The target is a bacterial ferritin/DPS domain-containing protein.

Target sequence: MTDDIDIGVTNHSGEPGPEGEPGRYTLAEFVTLINEDLQNEWTHLQFYLYHASAVTGLHAEEYKEFLTEAAKGELNHVQQFLDCLYGFDFVQPCAGGHPLKTYTRIEDILIEAHTLERQVVANYAKRLEQLKSLDDKVAAAYLEVFYEDQLQDSFEDARHIQRILADVDHRQLRKLNMLDSRK

Starting nanobody, numbered sequentially along the chain: QVQLQESGGGLVQAGGSLRLSCAASERLSNILDMGWFRQAPGREREFLAQIIIVIGKAYYAESVKDRTTISRDNAKNTVYLEMNNLNADDTGIYFCAAGRLDDEFSYDEFDYWGQGTQVTVSS

Backbone model:
Amino acid sequence: MTDDIDIGVTNHSGEPGPEGEPGRYTLAEFVTLINEDLQNEWTHLQFYLYHASAVTGLHAEEYKEFLTEAAKGELNHVQQFLDCLYGFDFVQPCAGGHPLKTYTRIEDILIEAHTLERQVVANYAKRLEQLKSLDDKVAAAYLEVFYEDQLQDSFEDARHIQRILADVDHRQLRKLNMLDSRK
Amino acid sequence: QVQLQESGGGLVQAGGSLRLSCAASERLSNILDMGWFRQAPGREREFLAQIIIVIGKAYYAESVKDRTTISRDNAKNTVYLEMNNLNADDTGIYFCAAGRLDDEFSYDEFDYWGQGTQVTVSS
């Protein structure tokens, strides 16, 4: 048996039970989800750091400063996820993120950043719901606080990006206002 | 598809208080966040308050934070806005809004909006 840490189950309850019962998670299965979240945090760190150097144009220094501070925030999140995972023995924490999509325009960078932060917030809200089905109550209590803090931080980041996007829109309104329609 | 219904509007005397309700058509556990906005005649829609449903954390516009409270009642699928010490500038249409827990996000803050409820503050 070469893949002993392979839980092999996605969204599966993990608890063999009667028909129609709600899903359950073992601690080992949930730790795998935490590791996936760590990988996303690495990706976000890389996203912000890369684009802090790539941004150019009239207001580039303001945007570089913002993206650099966002990268520092993600570095802190990466460290917190690593510390969390090393508190368990089930998986080796991932050491890097996914390949990046890259952009040249500040508007595109900020739109993607906002999307990423909102997706993280939604994902961590799902983790909090999933923790209600974790069979290890002591771990669930710890992880609930951990994920609440992570969720709040990302939500505040998304709010901050939204305010910056509004400012970018005002500065570039003549170029984009008539063609920037979403449905 | 989340439907939102505001209630509790109407005529309020200056110095009085406002309590609005926003009932959602589905469980709040399917909603990421909800917020309250208002729009006075001839003005842009203004953010007032926002709550993250799963953790109960609230955020407020600086202009109203000292006199405003947003809260939730998961059993009733309802979010509330309370605002004290009203004045004429608080007159307008108050809107409830909600964001989905899952799905593609636009860069707009909220996907679903109620029809609004009129609040009029008399002197």
């Amino acid at each position: 048996m070469t893949d002993d840490i392979d839980i092999g189950v996605t969204n599966h309850s993990g608890e063999p039970g009667p028909e129609g019962e709600p899903g359950r998670y073992t601690l080992a299965e949930f730790v795998t989800l935490i590791n996936e979240d760590l990988q996303n945090e690495w990706t976000h760190l890389q996203f912000y750091l890369y684009h802090a150097s790539a941004v150019t144009g009239l207001h580039a220094e303001e945007y570089k400063e913002f993206l650099t501070e966002a990268a520092k925030g993600e570095l802190n999140h990466v460290q917190q996820f690593l510390d969390c995972l090393y508190g368990f023995d089930f998986v080796q924490p991932c050491a890097g993120g996914h390949p990046l999509k890259t952009y040249t325009r500040i508007e595109d960078i900020l739109i993607e950043a906002h999307t990423l932060e909102r997706q993280v917030v939604a994902n961590y809200a799902k983790r909090l719901e999933q923790l209600k089905s974790l069979d290890d109550k002591v771990a669930a209590a710890y992880l609930e606080v951990f994920y609440e803090d992570q969720l709040q931080d990302s939500f505040e980041d998304a709010r901050h990006i939204q305010r910056i996007l509004a400012d970018v829109d005002h500065r570039q309104l003549r170029k984009l206002n008539m063609l920037d329609s979403r449905k | 598809q989340v439907q939102l219904q505001e209630s509790g509007g109407g005529l309020v005397q200056a110095g009085g208080s406002l309590r609005l309700s926003c009932a959602a058509s589905e469980r709040l556990s399917n909603i990421l966040d909800m917020g309250w906005f208002r729009q006075a005649p001839g003005r842009e829609r203004e953010f007032l308050a926002q709550i993250i449903i799963v953790i109960g954390k609230a955020y407020y516009a600086e202009s109203v934070k000292d006199r405003t409270t947003i809260s939730r009642d998961n059993a009733k699928n309802t979010v509330y806005l309370e605002m004290n010490n009203l004045n004429a500038d608080d007159t307008g249409i108050y809107f409830c809004a909600a964001g989905r827990l899952d799905d593609e996000f636009s860069y707009d803050e909220f996907d679903y909006w109620g029809q609004g409820t009129q609040v009029t503050v008399s002197s």

All structures and binding outcomes here are computed predictions, not measurements.

## Variant 1: L32W/Q50W/I55Y

Once L32W/Q50W/I55Y is in the sequence, predicted affinity is far lower. In the starting binder, L32 of CDR1 rests on target V121. In CDR2, Q50 lies against target F155 and hydrogen-bonds to R159, while I55 touches target E148 and L151. The variant has no reliable pose. Three aromatic rings may crowd the interface, but their effects cannot be separated.

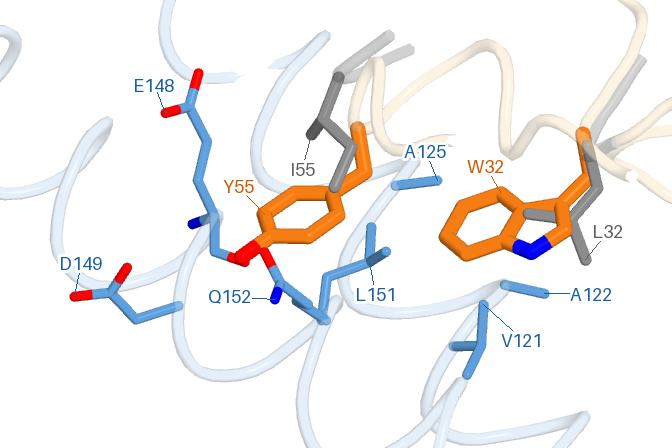
I55Y and L32W overlaid on the earlier pose near target V121, E148 and L151, with old side chains gray, new ones orange and target residues blue. The close-ups each come from a single predicted structure, whose polar contacts are dashed; the discussion ignores those that don't recur across predictions.

## Variant 2: D33Y

When the binder is modified through D33Y, its predicted affinity holds steady. In CDR1, a salt bridge to target R118 becomes a hydrogen bond, and packing against target F155 persists. The backbones of binder S106 and D108 also gain hydrogen bonds to R118, perhaps offsetting the lost charge pair. D33 is retained.

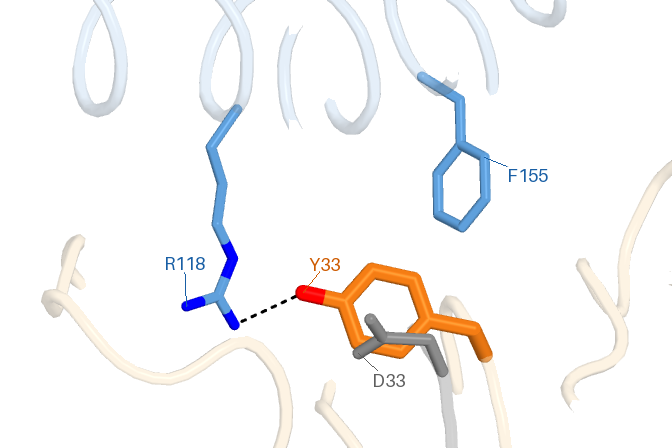
D33Y with target R118 and F155.

## Variant 3: V54L/I55W/Y107N/D108Q

The predicted effect of V54L/I55W/Y107N/D108Q on binding is a large reduction. Binder V54, next to I55, ordinarily sits against target A125 and L128. In CDR3, Y107 packs against target L165 and hydrogen-bonds to D169 and, through its backbone, Q162, which binder D108 only grazes. No dependable pose emerges. Added bulk in CDR2 or loss of the tyrosine ring could each contribute.

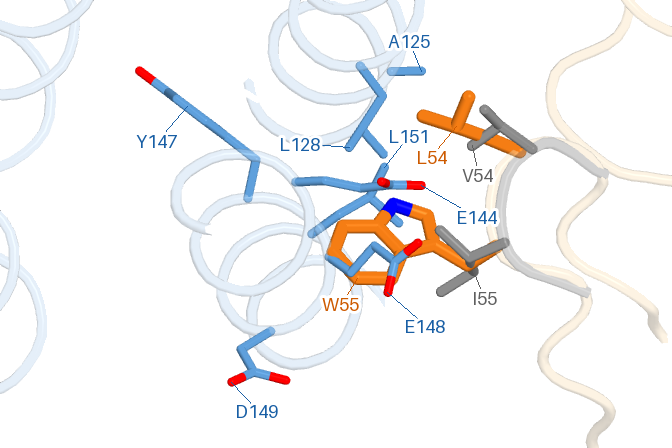
I55W and V54L overlaid on the earlier pose near target A125, L128, E148 and L151.

## Variant 4: L32I/I55T/Y107F

Relative to the best design so far, L32I/I55T/Y107F gives a far poorer predicted binder. The mutations move a branch point beside target V121, place a smaller, polar residue beside target L151, and remove the hydroxyl available to target D169. The complex cannot be modelled confidently, which suggests that even modest changes at these sites can be costly together.

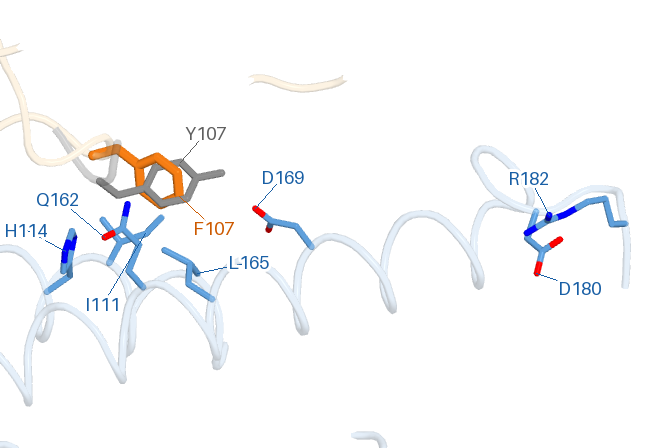
Y107F with target I111, Q162, L165 and D169.

## Variant 5: D102E

Carrying D102E, the binder forms a predicted interaction that roughly matches that of the best design so far. The CDR3 aspartate makes a salt bridge with target K126, whereas the longer glutamate only brushes it. This charge pair therefore seems to contribute little. D102 stays.

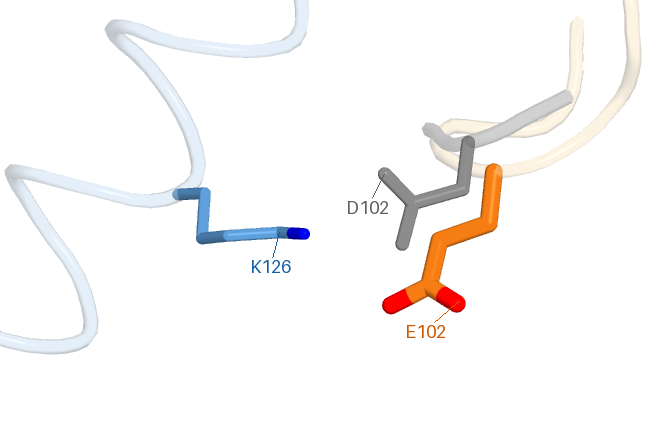
D102E with target K126.

## Variant 6: L32F

With L32F in the sequence, affinity is expected to be far lower. This one mutation replaces the leucine against target V121 and leaves no credible pose. Phenylalanine is also hydrophobic, so the site probably demands a particular shape. That fits the losses with tryptophan and isoleucine here, although both came with other mutations.

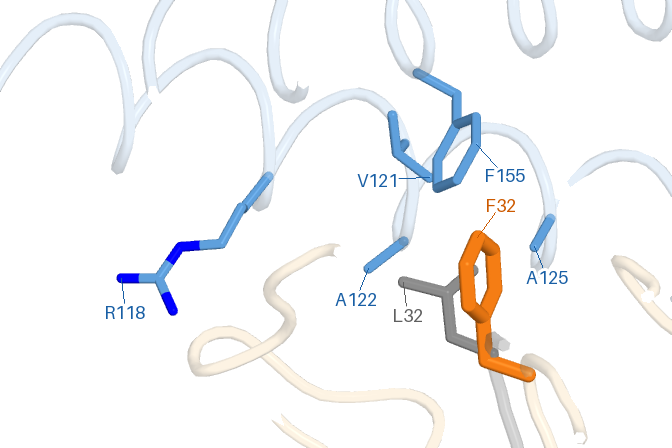
L32F with target V121, A122 and A125.

## Variant 7: L32K/Q50L/K57Q/L101I

Modified through L32K/Q50L/K57Q/L101I, the binder falls sharply in predicted affinity. Lysine brings a charge to the nonpolar contact with target V121, and leucine at 50 cannot offer a side-chain hydrogen bond to target R159. The other mutations affect CDR2's K57, which lies against target Q152, and CDR3's L101, against target A122. The pose is too uncertain to apportion the loss.

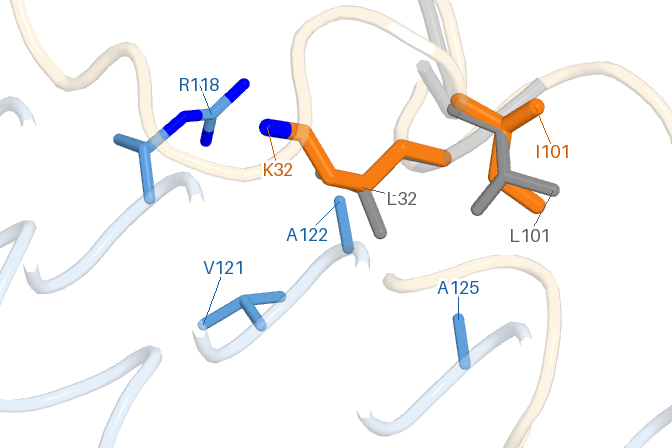
L32K and L101I overlaid on the earlier pose near target V121 and A122.

## Variant 8: L101I

The computed effect of L101I alone is an improvement in binding. Leucine packs against target A122, whereas isoleucine packs against target K126. Its β-branched shape may suit the lysine's aliphatic stem or steady the CDR3 loop. The previous variant's loss thus probably arises from its other mutations. L101I is carried forward in the new best design so far.

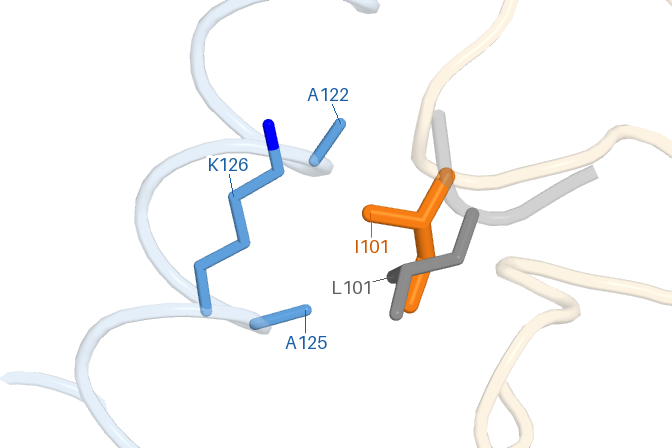
L101I with target A122, A125 and K126.

## Variant 9: V54I/F105Y/S106N

Relative to the best design so far, V54I/F105Y/S106N yields a roughly equivalent predicted binder. I54 keeps valine's contacts with target A125 and L128, apparently accommodating the extra carbon. In CDR3, F105 touches target R118 and A122, while tyrosine keeps only R118. Residue 106 skims target H114 as either serine or asparagine. None of the three is adopted.

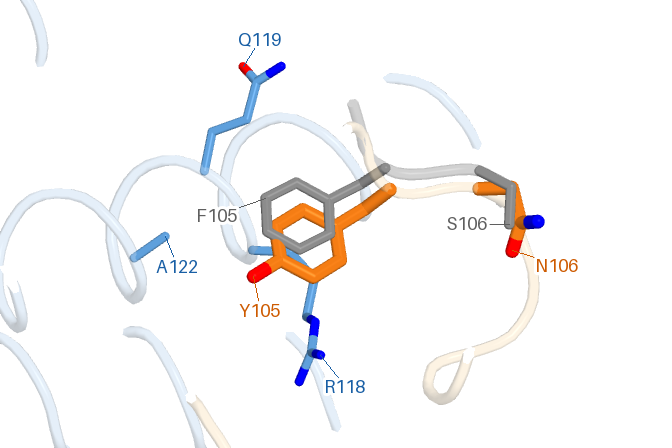
F105Y and S106N with target R118, Q119 and A122.

## Variant 10: A58G

Carrying A58G, the binder is predicted to bind about as strongly as the best design so far. Neither residue at this CDR2 position makes lasting contact with the target. Nearby, binder I55 loses its packing against target L151 and binder Y59 its hydrogen bond to target E156, at no evident cost. A58 remains in place.

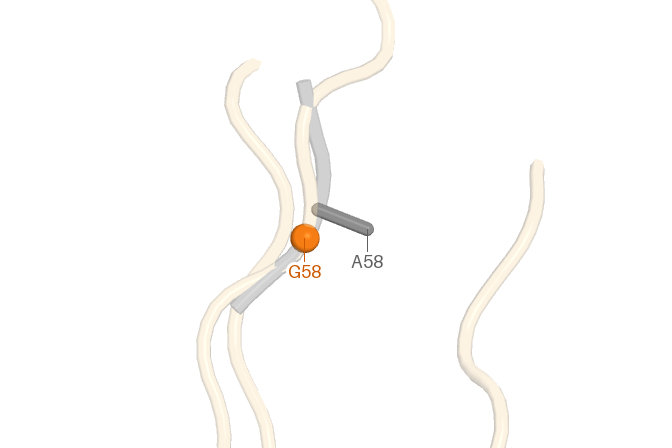
A58G, with no target residue close enough to be drawn.

## Variant 11: I55P

Once I55P is introduced, predicted affinity is much lower. Isoleucine lies against target E148 and L151, but with proline no trustworthy pose is found. Proline shortens the side chain and constrains the backbone, either of which could disturb CDR2. Together with the tyrosine, tryptophan and threonine variants, this suggests a preference for isoleucine's shape, though only proline is tested alone.

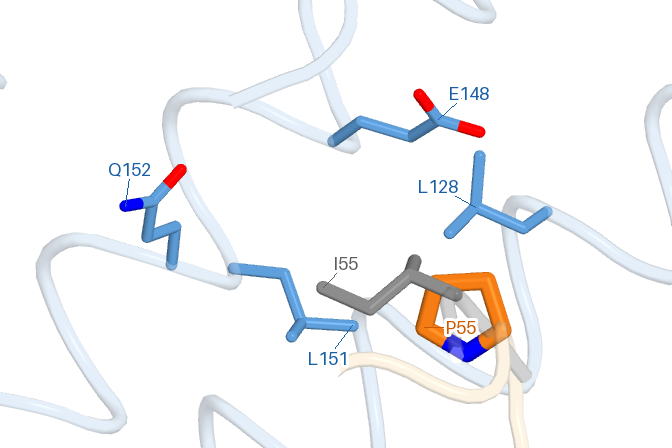
I55P with target L128, E148, L151 and Q152.

## Variant 12: Y59I/F105R/S106T/E109Y

When the binder is altered through Y59I/F105R/S106T/E109Y, its computed affinity falls steeply. In the best design so far, Y59 of CDR2 spans target F155, E156 and R159 and hydrogen-bonds to E156. Binder F105 and the backbone of E109 both engage target R118, while S106 is peripheral. The variant's placement is unresolved. Removing the broad Y59 ring and adding a positive charge near R118 are both plausible causes.

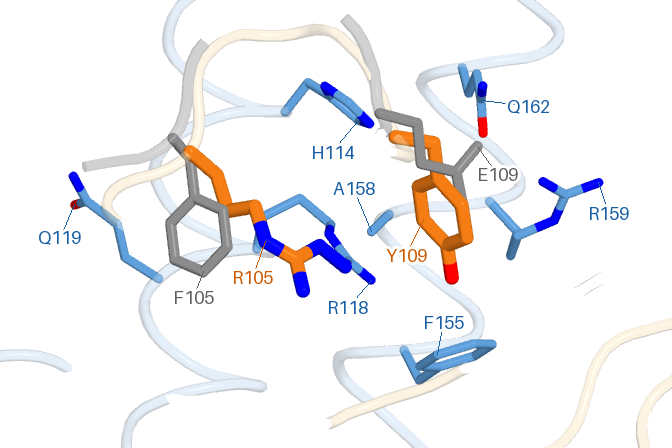
E109Y and F105R with target R118, Q119, R159 and Q162.

## Variant 13: G99A/Y107L/E109G

The modelled effect of G99A/Y107L/E109G on binding is an improvement. In the best design so far, binder Y107 packs against target I111. Leucine keeps this contact and adds packing against target L165 and a backbone hydrogen bond to Q162, so a compact aliphatic residue may suit this nonpolar patch. G109 preserves the backbone hydrogen bond to target R118, which needs no side chain, and A99, like glycine, only grazes R118. No mutation can be credited individually, and all three CDR3 changes are carried forward.

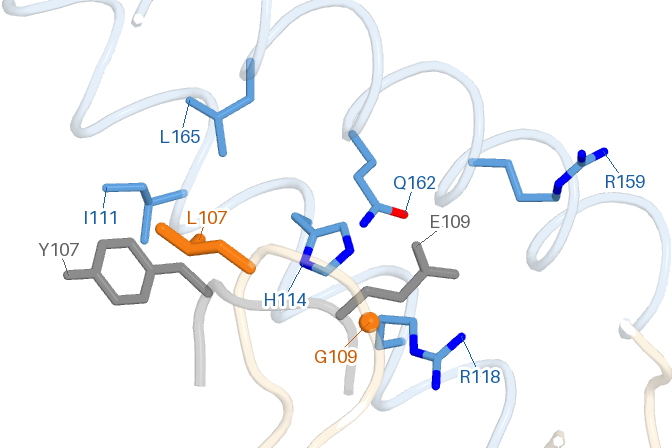
Y107L and E109G with target I111, R118, Q162 and L165.

## Variant 14: D33L/Q50E/Y59Q

Relative to the best design so far, D33L/Q50E/Y59Q makes a much poorer predicted binder. L33 still meets target F155 but forfeits the salt bridge to R118 and, unlike the earlier tyrosine, offers no hydrogen bond instead. E50 keeps its F155 contact and gains a salt bridge to target R159. Q59 only brushes F155, losing tyrosine's contacts with target E156 and R159. The pose shifts, and binder L107 leaves target L165. The new charge pair apparently cannot repay these losses.

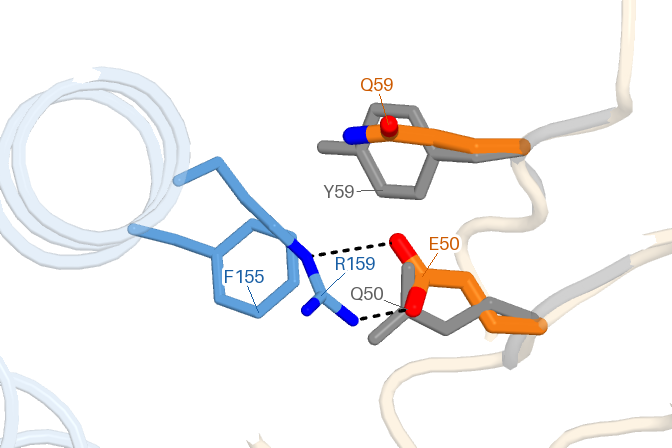
Y59Q and Q50E with target F155 and R159, the old binder overlaid on the new pose.

## Variant 15: A58G/F105P/S106T/D111N

Carrying A58G/F105P/S106T/D111N, the binder forms a stronger predicted interaction than the best design so far. Where F105 touches target R118, Q119 and A122, proline touches T115, R118 and Q119, and its ring may also stiffen CDR3. T106 still only skims target H114, and binder residues 58 and 111 make no persistent target contact. Proline is a plausible source of the gain, but it is not tested alone. All four mutations are kept.

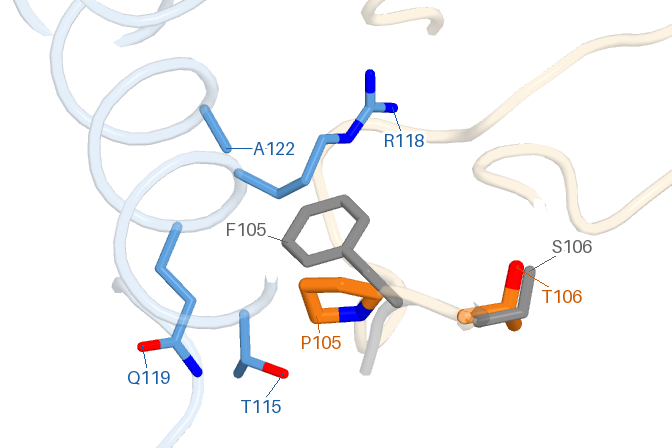
F105P and S106T with target T115, R118, Q119 and A122.

## What the predictions favor

The best design overall combines A58G/G99A/L101I/F105P/S106T/Y107L/E109G/D111N. It has a confidently modelled interface and is predicted to bind far better than the starting nanobody.

Final sequence: QVQLQESGGGLVQAGGSLRLSCAASERLSNILDMGWFRQAPGREREFLAQIIIVIGKGYYAESVKDRTTISRDNAKNTVYLEMNNLNADDTGIYFCAAARIDDEPTLDGFNYWGQGTQVTVSS

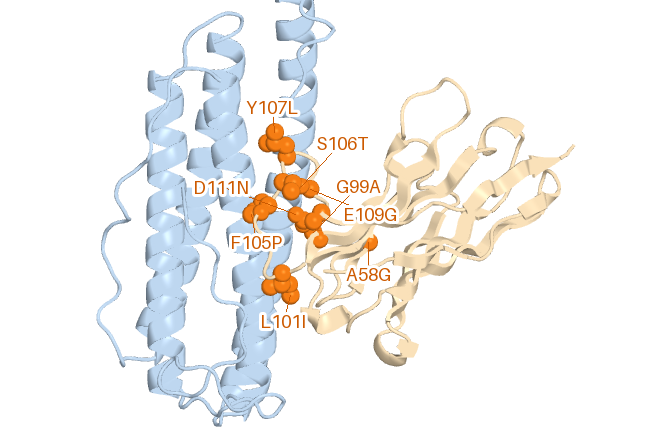
The final complex, with the target pale blue, the binder pale orange and the mutated side chains as orange spheres.

On this helical surface, the predictions favor conserving the contacts of CDR1 and CDR2. These include leucine at binder position 32 against target V121 and A122, valine or isoleucine at 54 against target A125 and L128, and isoleucine at 55 against target E148 and Q152. Binder D33, Q50, I52 and Y59 surround target F155. Position 33 appears to need a polar partner for target R118, while Q50 and Y59 hydrogen-bond to target R159 and E156, respectively.

In CDR3, the predictions favor compact nonpolar side chains and backbone hydrogen bonds. Isoleucine at 101 against target K126 is the only gain traced to a single mutation. Proline at 105 against target T115, R118 and Q119 and leucine at 107 against target I111 are supported only in combination. The backbones of binder L107 and D108 bond to target Q162, and that of G109 to R118.

The clearest things to avoid are phenylalanine at 32 and proline at 55. More tentatively, the predictions disfavor any replacement of binder L32, Q50, I55 or Y59, since every variant that alters one of them is expected to bind far more weakly.